Target, a YCII-related domain-containing protein from Pseudomonadota: MKRTFAALVERSSSWEPGKPPQEQSGFDQHAKYMGSLEAEGFIVFAGLMPKSGDVLFIFEAESENEIRQRLSQDPWQKDGHVRLVRVEEIAIRTAALQPTGPGAAPSSR

Starting nanobody (VHH): QLQLVESGGGLVQAGGSMRLSCAASRNFFFGFMGWHRQAPGKQRELVAKIASRIIYYADSVKGRFTISRDNTKNTVYLQMNSLKVEDTAVYYCAAGYPESVQEYWGQGTQVTVSS

Predicted starting complex, target first:
Amino acid sequence: MKRTFAALVERSSSWEPGKPPQEQSGFDQHAKYMGSLEAEGFIVFAGLMPKSGDVLFIFEAESENEIRQRLSQDPWQKDGHVRLVRVEEIAIRTAALQPTGPGAAPSSR
Amino acid sequence: QLQLVESGGGLVQAGGSMRLSCAASRNFFFGFMGWHRQAPGKQRELVAKIASRIIYYADSVKGRFTISRDNTKNTVYLQMNSLKVEDTAVYYCAAGYPESVQEYWGQGTQVTVSS
Repeated sequence: MKRTFAALVERSSSWEPGKPPQEQSGFDQHAKYMGSLEAEGFIVFAGLMPKSGDVLFIFEAESENEIRQRLSQDPWQKDGHVRLVRVEEIAIRTAALQPTGPGAAPSSR
Repeated sequence: QLQLVESGGGLVQAGGSMRLSCAASRNFFFGFMGWHRQAPGKQRELVAKIASRIIYYADSVKGRFTISRDNTKNTVYLQMNSLKVEDTAVYYCAAGYPESVQEYWGQGTQVTVSS
């Protein structure tokens, strides 16, 4: 049974100052890995906080431990470009974002 | 460097349908992809956007246009049904990575809807 989690990822000690994300070392490997998670439906939402460079994710996963385990395989998590600073299950109260595809229904069922 | 190439535009009668495609070069595409359009004498406007599992449509196209993506081909599509003369515009594909504010744009493809 999949549940919904919010996660905050921040730039960390290996982040290369003055370079945008696509110029950071390992970006292609990071992007490929995160793209595979997106293709599985694991990533529901990713929002950039431009001032800090932090990213807020919404995941659909079996558990918090699954999120920690999957993100630990991100090359950027492994090499310290970013780190997961918080993950917590969330109860969605309101949603203005549109669902995807035919038959996408509120998750309240 | 990410490059986007649109295809599928052309002339169509009002009430008709048309499908636009946008292929991304060399890179697996993720984050957001979308379609903007610019009619003569008007500013470019967002038409549809897909970001992970979230889809946005401009009110003027809801129920008529459908955006979708094929991750195996790094391609996003815009299916346009029940076309109206006011849908006439140059349609641009746009994309970006979720960790960057930078956006990439295609060259545009003309869609002309005749009455």

The site combined the target's helical residues P21, Q22, F27, H30, A31 and E38 with strand residues F45, A46 and V55 and nearby loops. At the start, binder F30 in CDR1 rested on target A31, CDR2 lay against target E38, G41, F45 and L97, and CDR3 reached target P21, Q22, F27, H30 and P50, among others. Binder framework residue R69 formed a salt bridge with target E38.

Numbering ran sequentially along each chain, without an antibody scheme. All structures and binding changes were computed, not measured. Each trial modified the running best, initially the starting design.

Trial 1 was I55->V/Y57->F in CDR2. I55 had grazed target Q98, and Y57 had no consistent contact. For this binder, the pair was predicted to be roughly binding-neutral, and it was not kept. Neither new residue engaged the target, which may explain the indifference, although the binder shifted and lost its R69 salt bridge.

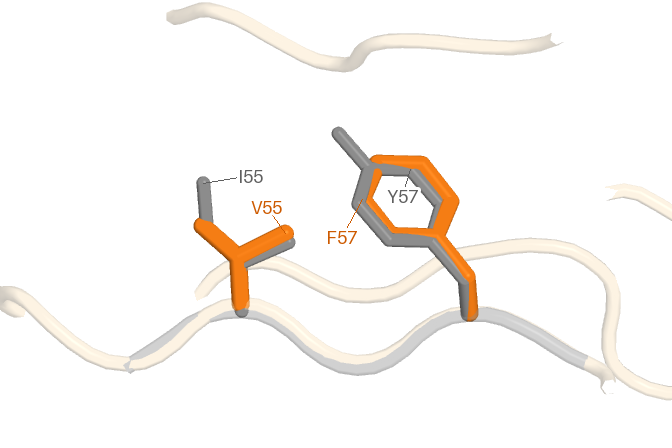
I55->V/Y57->F, with old side chains in gray and new ones in orange; target residues, blue in close-ups, were too distant to be drawn here. The close-ups each come from a single predicted structure, whose polar contacts are dashed; only those that persist from model to model count as bonds in the text.

Trial 2 was Y57->N/E99->S. Y57 had been free of the target, while E99 in CDR3 had touched target P21 and V55 and hydrogen-bonded to H30. The variant was predicted to bind less strongly than the running best. It could not be placed reliably. Removing the glutamate's contacts was a plausible cause, but the substitutions were not separated.

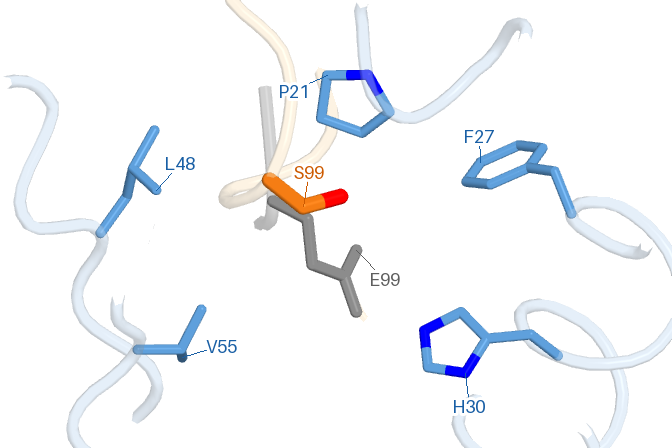
E99->S, overlaid on the earlier pose, near target P21, F27, H30, L48 and V55.

Trial 3 was F28->L, at a CDR1 position without a persistent contact. Its predicted effect was to improve binding, and it became the running best. L28 only brushed target A31, but the binder moved: its H36, S52 and Y56 met target G101, A39 and Q98, respectively, while target E38 lost the salt bridge and a backbone hydrogen bond. The gain probably came through this repositioning.

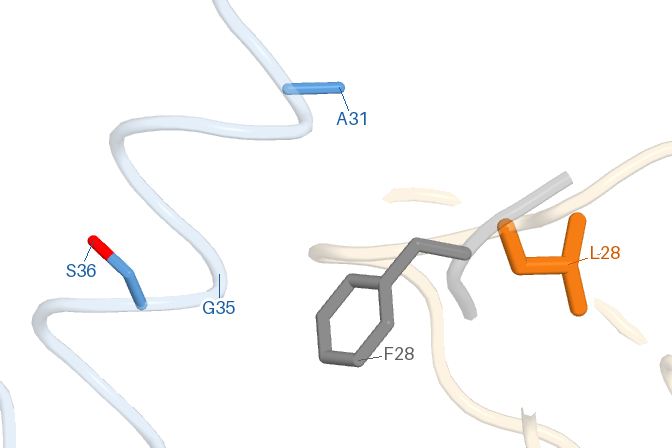
F28->L beside target A31, G35 and S36.

Trial 4 was F32->I/S52->M. F32 in CDR1 had made no lasting contact, and S52 in CDR2 had sat against target E38 and A39. Predicted binding deteriorated versus the running best. I32 reached target P102, and M52 spread over target E38 and I43 through A46, but binder H36 and Y56 lost their loop contacts. The added packing apparently did not repay the disruption.

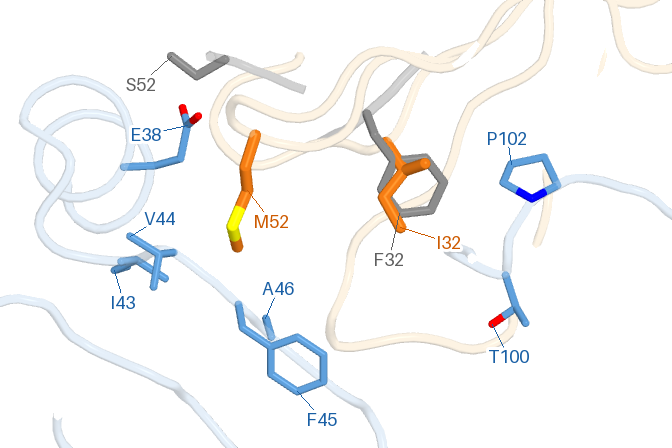
F32->I/S52->M with target E38, I43 through A46, and P102.

Trial 5 was F30->V. The CDR1 ring had nestled among target A31, M34, G35, E38, I43 and F57. For this binder, the substitution was predicted to hinder binding severely. No dependable pose emerged. Valine was probably too short to fill this largely hydrophobic pocket between helix and sheet.

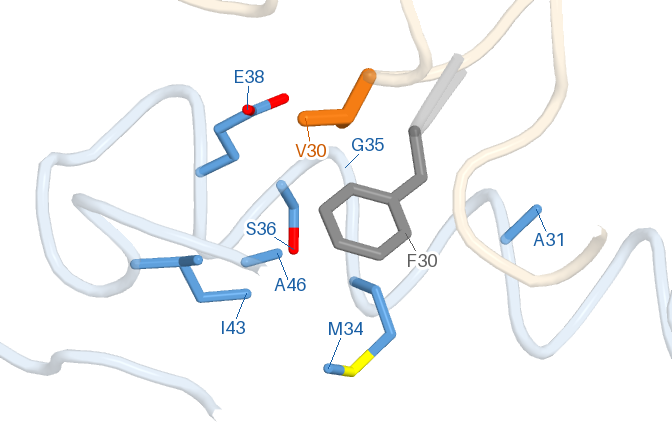
F30->V, overlaid on the earlier pose, among target A31, M34, G35, E38 and I43.

Trial 6 was Y56->N, replacing a CDR2 ring that had lain on target Q98 and P99. The variant was expected to bind less strongly than the running best. N56 kept only a glancing contact with target P99, and binder F30 lost target I43 and F57. A small polar amide seemed a poor replacement for nonpolar surface against this loop.

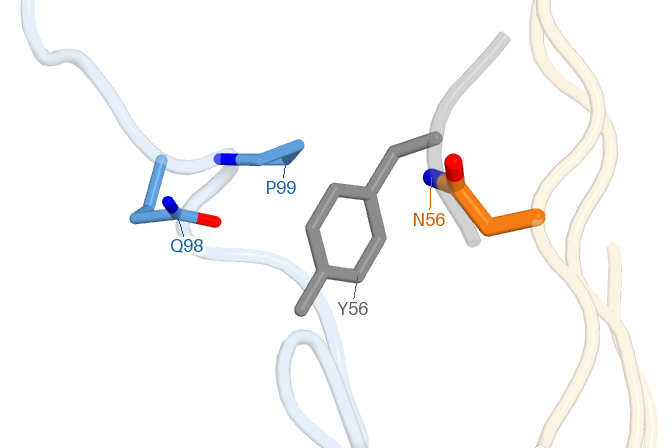
Y56->N beside target Q98 and P99.

Trial 7 was R26->Y/E103->Y. R26 in CDR1 had formed a salt bridge with target D28, and E103 in CDR3 had skimmed target G103. The computed effect was to reduce binding sharply. The variant's placement was uncertain. Tyrosine could not replace the charge pairing, but either substitution might have been responsible.

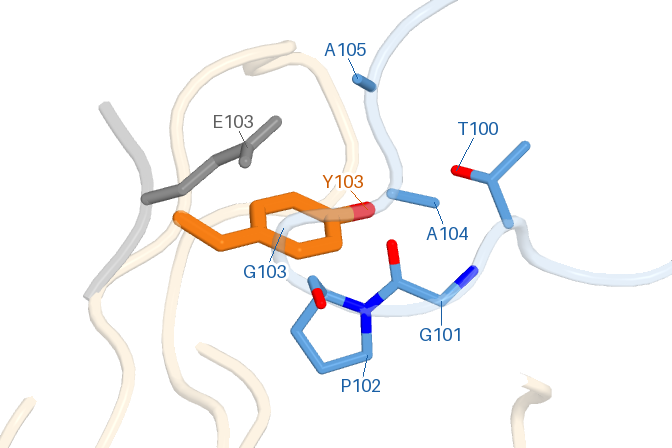
E103->Y, overlaid on the earlier pose, near target T100 through A105.

Trial 8 was F30->I/V101->D. F30 had occupied its pocket, and V101 in CDR3 had touched target L48 and P50. Modelled binding fell below the running best. In a shifted pose, I30 merely grazed target L48 and V55, and D101 had no stable partner. Both losing the ring and offering a charge to a hydrophobic patch were likely costs.

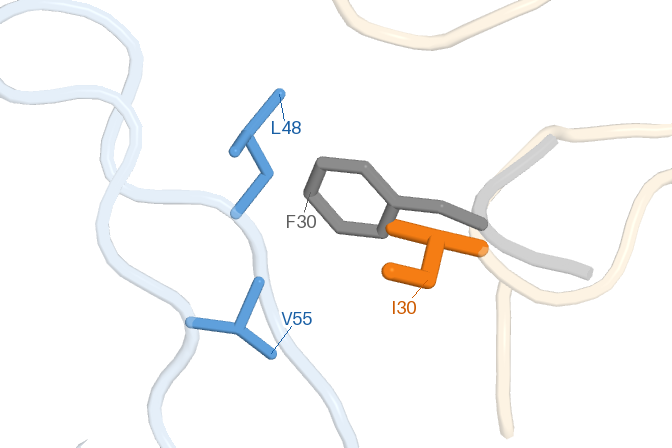
F30->I near target L48 and V55, with the old binder overlaid on the new pose.

Trial 9 was F29->Y/F30->L in CDR1. F29 had leaned on target A31 and K32, next to the pocket holding F30. For this binder, the pair was predicted to hinder binding. The pose moved, and Y29 hydrogen-bonded to target D28, while L30 retained only target G35 and E38. The new bond presumably could not offset a poorly filled pocket.

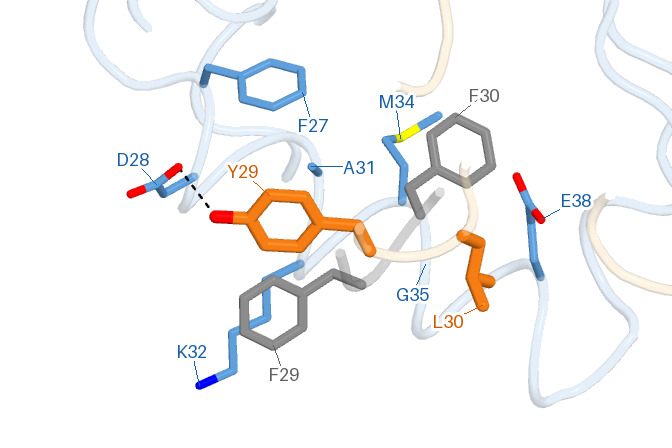
F29->Y/F30->L with target F27, D28, A31, G35 and E38.

Trial 10 was F29->Y alone, again changing the ring on target A31 and K32. The variant was predicted to bind more weakly than the running best. Y29 kept both partners, binder S52 lost target A39, and binder W105 gained target P102. These contacts did not clearly explain the decline.

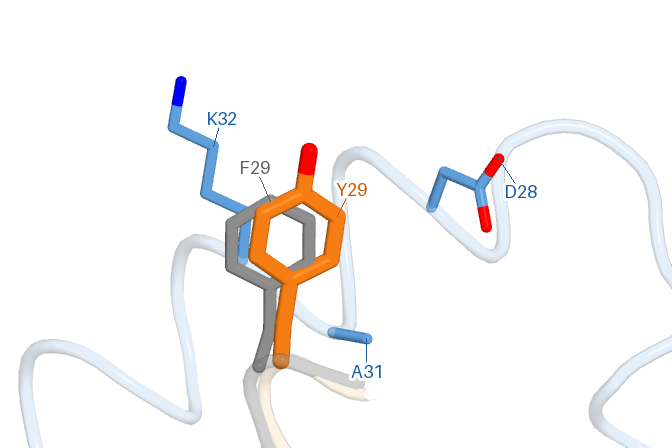
F29->Y beside target D28, A31 and K32.

Trial 11 was A51->I/A95->Y. A51 in CDR2 had lightly touched target E38, and A95 in CDR3 had no regular contact. The predicted effect was a large reduction in binding. I51 met target P99, Y95 found no partner, and the binder shifted, losing contacts at its H36, S52 and Y56. Extra bulk at either alanine may have displaced the binding loops.

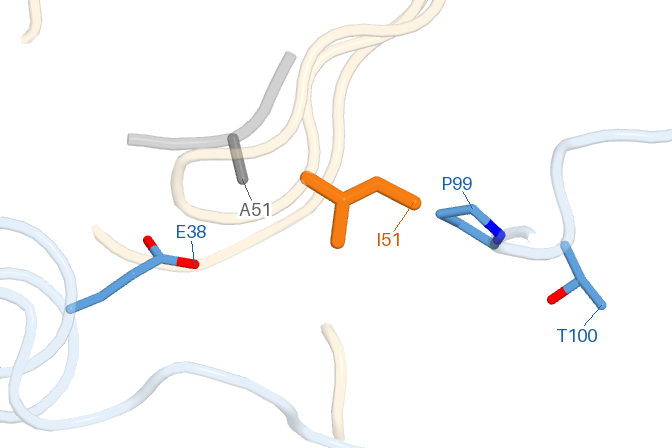
A51->I with target E38, P99 and T100.

Trial 12 was F29->G/Y56->I. The two rings had covered target A31 and K32, and target Q98 and P99, respectively. Predicted binding improved over the running best, and both substitutions were carried forward. In a new pose, G29 lightly touched target A31, G35 and E38, I56 packed against target L97, and binder R26 gained target Q22 and F27. Glycine may have let CDR1 settle along the helix while isoleucine preserved a nonpolar loop contact, but neither was tested alone.

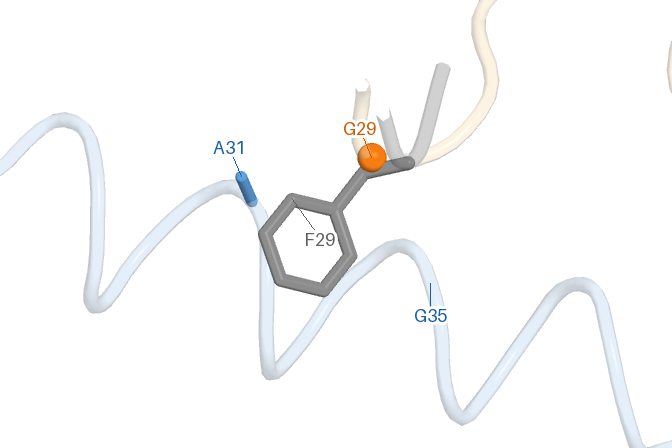
F29->G near target A31 and G35, with the old binder overlaid on the new pose.

Trial 13 was P98->V/V101->L in CDR3. P98 had just reached target L48, and V101 had rested on target P50. For this binder, the pair was predicted to help binding, and it joined the running best. L101 covered both target residues, and V98 brushed target A46 and L48. Binder E99 gained packing on target H30 and binder S100 a hydrogen bond to target Q22, while R26 gave up its recent contacts. Fuller coverage of the hydrophobic patch was a likely reason for the pair's advantage.

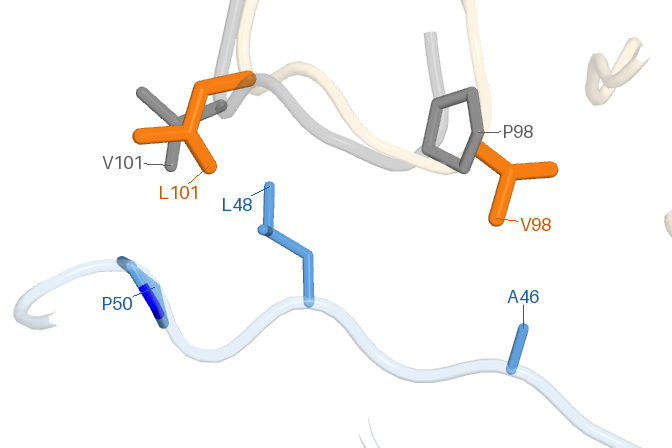
P98->V/V101->L against target A46, L48 and P50.

Trial 14 was F30->Q/S52->H. F30 had contacted target A31, M34, E38, I43 and F57, and S52 had hydrogen-bonded to target E38. The variant was predicted to bind far less strongly than the running best. No trustworthy pose was obtained. A polar amide in the pocket and a bulky ring in the serine's place could each have contributed.

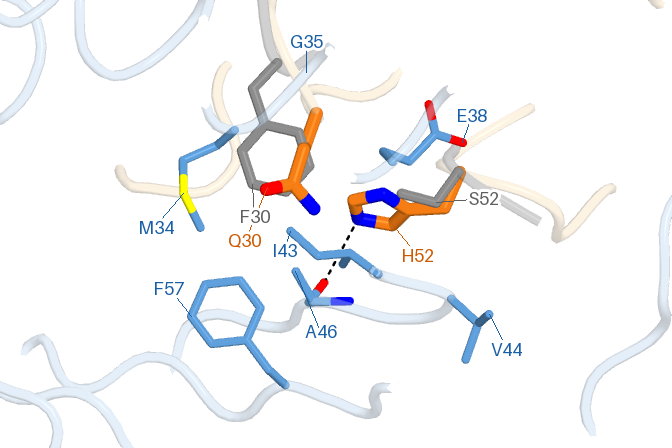
F30->Q/S52->H with target M34, E38, I43 and F57.

Trial 15 was E99->Y, replacing the glutamate hydrogen-bonded to target H30. Its modelled effect was to reduce binding. Y99 made a backbone hydrogen bond with target R11 and packed against target W15, P21, V55, W76 and V82. However, the bond to H30 disappeared, as did binder S100's bond to target Q22, suggesting that broader packing did not compensate for the glutamate's polar fit.

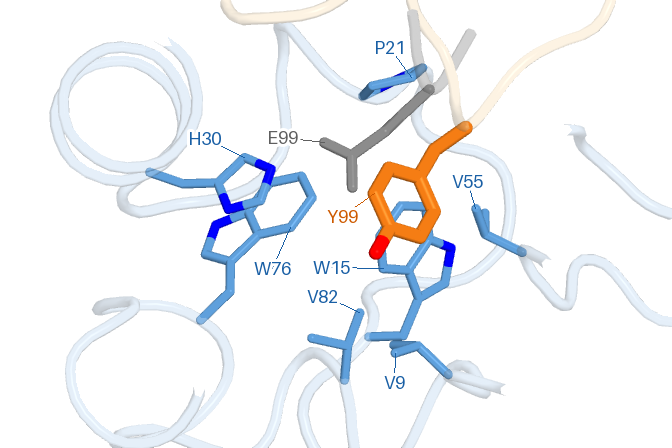
E99->Y among target W15, P21, H30, V55, W76 and V82.

Trial 16 was F30->Y, adding a hydroxyl to the ring beside target A31, M34, E38, I43 and F57. Predicted binding held about steady, and the running best kept F30. Y30 retained most pocket contacts, exchanging target A31 for A46. Binder V98 gained packing while E99 and S100 lost contacts. The pocket appeared to accept either aromatic ring.

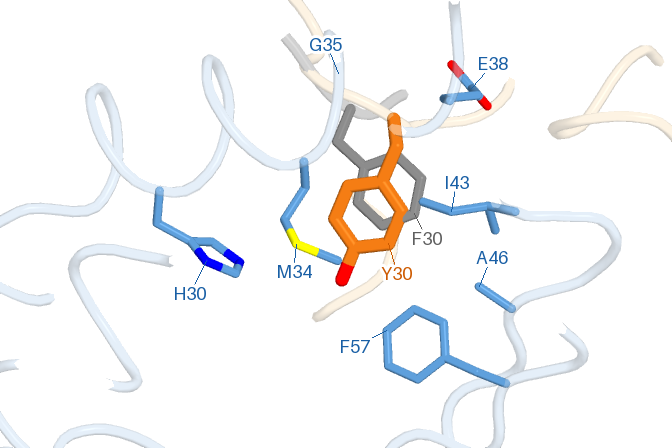
F30->Y among target M34, E38, I43, A46 and F57.

Trial 17 was A51->Y/L101->I. A51 had grazed target E38, and L101 had spanned target L48 and P50. For this binder, the pair was predicted to hinder binding greatly. Y51 made no steady contact, I101 kept only target P50, and the shifted binder lost S52's backbone hydrogen bond to target E38. Crowding at position 51 would fit trial 11 too, although isoleucine's different branching may also have mattered.

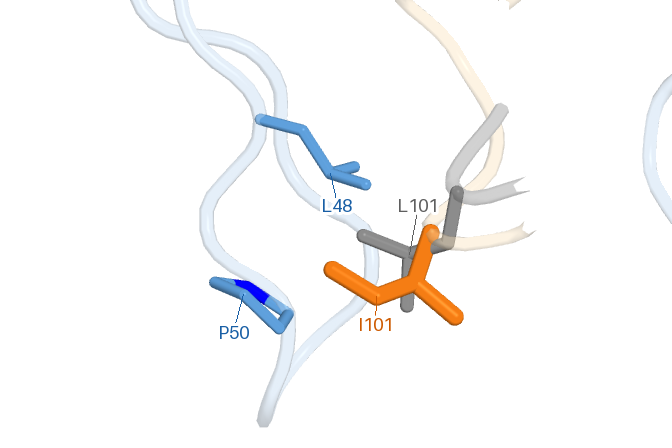
L101->I beside target L48 and P50.

Trial 18 was F30->L alone, replacing the ring that had touched target A31, M34, E38, I43 and F57. The variant was computed to bind much less strongly than the running best. L30 still reached all but A31, yet the pose shifted, breaking binder S52's backbone hydrogen bond to target E38 and binder S100's bond to target Q22. A flat ring seemed to seat the binder in a way that hydrophobicity alone could not.

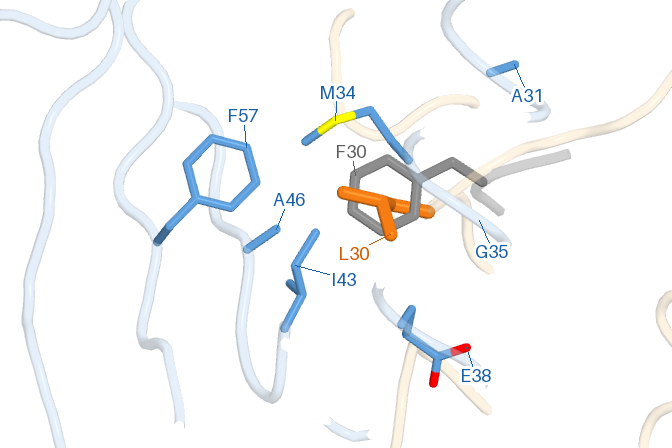
F30->L among target A31, M34, E38, I43 and F57.

The overall best was the trial 13 design, carrying F28->L/F29->G/Y56->I/P98->V/V101->L. It was predicted to bind far better than the start, with moderate confidence in its modelled interface.

Final sequence: QLQLVESGGGLVQAGGSMRLSCAASRNLGFGFMGWHRQAPGKQRELVAKIASRIIIYADSVKGRFTISRDNTKNTVYLQMNSLKVEDTAVYYCAAGYVESLQEYWGQGTQVTVSS

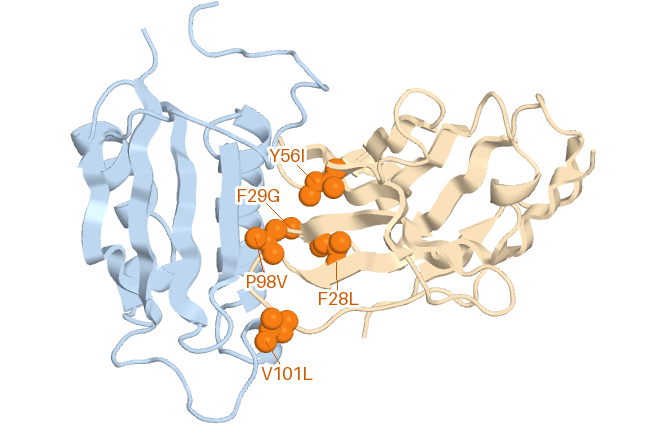
The final complex, with the target in pale blue, the binder in pale orange and side chains differing from the start as orange spheres.

The predictions favored, above all, an aromatic ring at binder position 30, either F or Y, in the pocket lined by target M34, I43 and F57. Around it, the preferred design made polar contacts: binder R26 with target D28, a small S52 with target E38, R53 with target G41 and E60, E99 with target H30, and S100 with target Q22. Further packing came from binder L101 on target L48 and P50, I54 on target F45, and Y97 on target Q22 and F27. Positions 53, 54, 97 and 100 were never varied, so their roles rested on modelled contacts alone. Leucine was favored over phenylalanine at 28, whereas G29 with I56, and V98 with L101, were supported only as pairs.

The predictions disfavored aliphatic residues at binder position 30, tyrosine at 29 or 99, and asparagine at 56. Paired substitutions also argued, less conclusively, against bulk at 51 or 52, glutamine at 30, aspartate or isoleucine at 101, and removing the charge at 26. Overall, they favored keeping the aromatic anchor and its surrounding polar contacts over simply touching more of the target.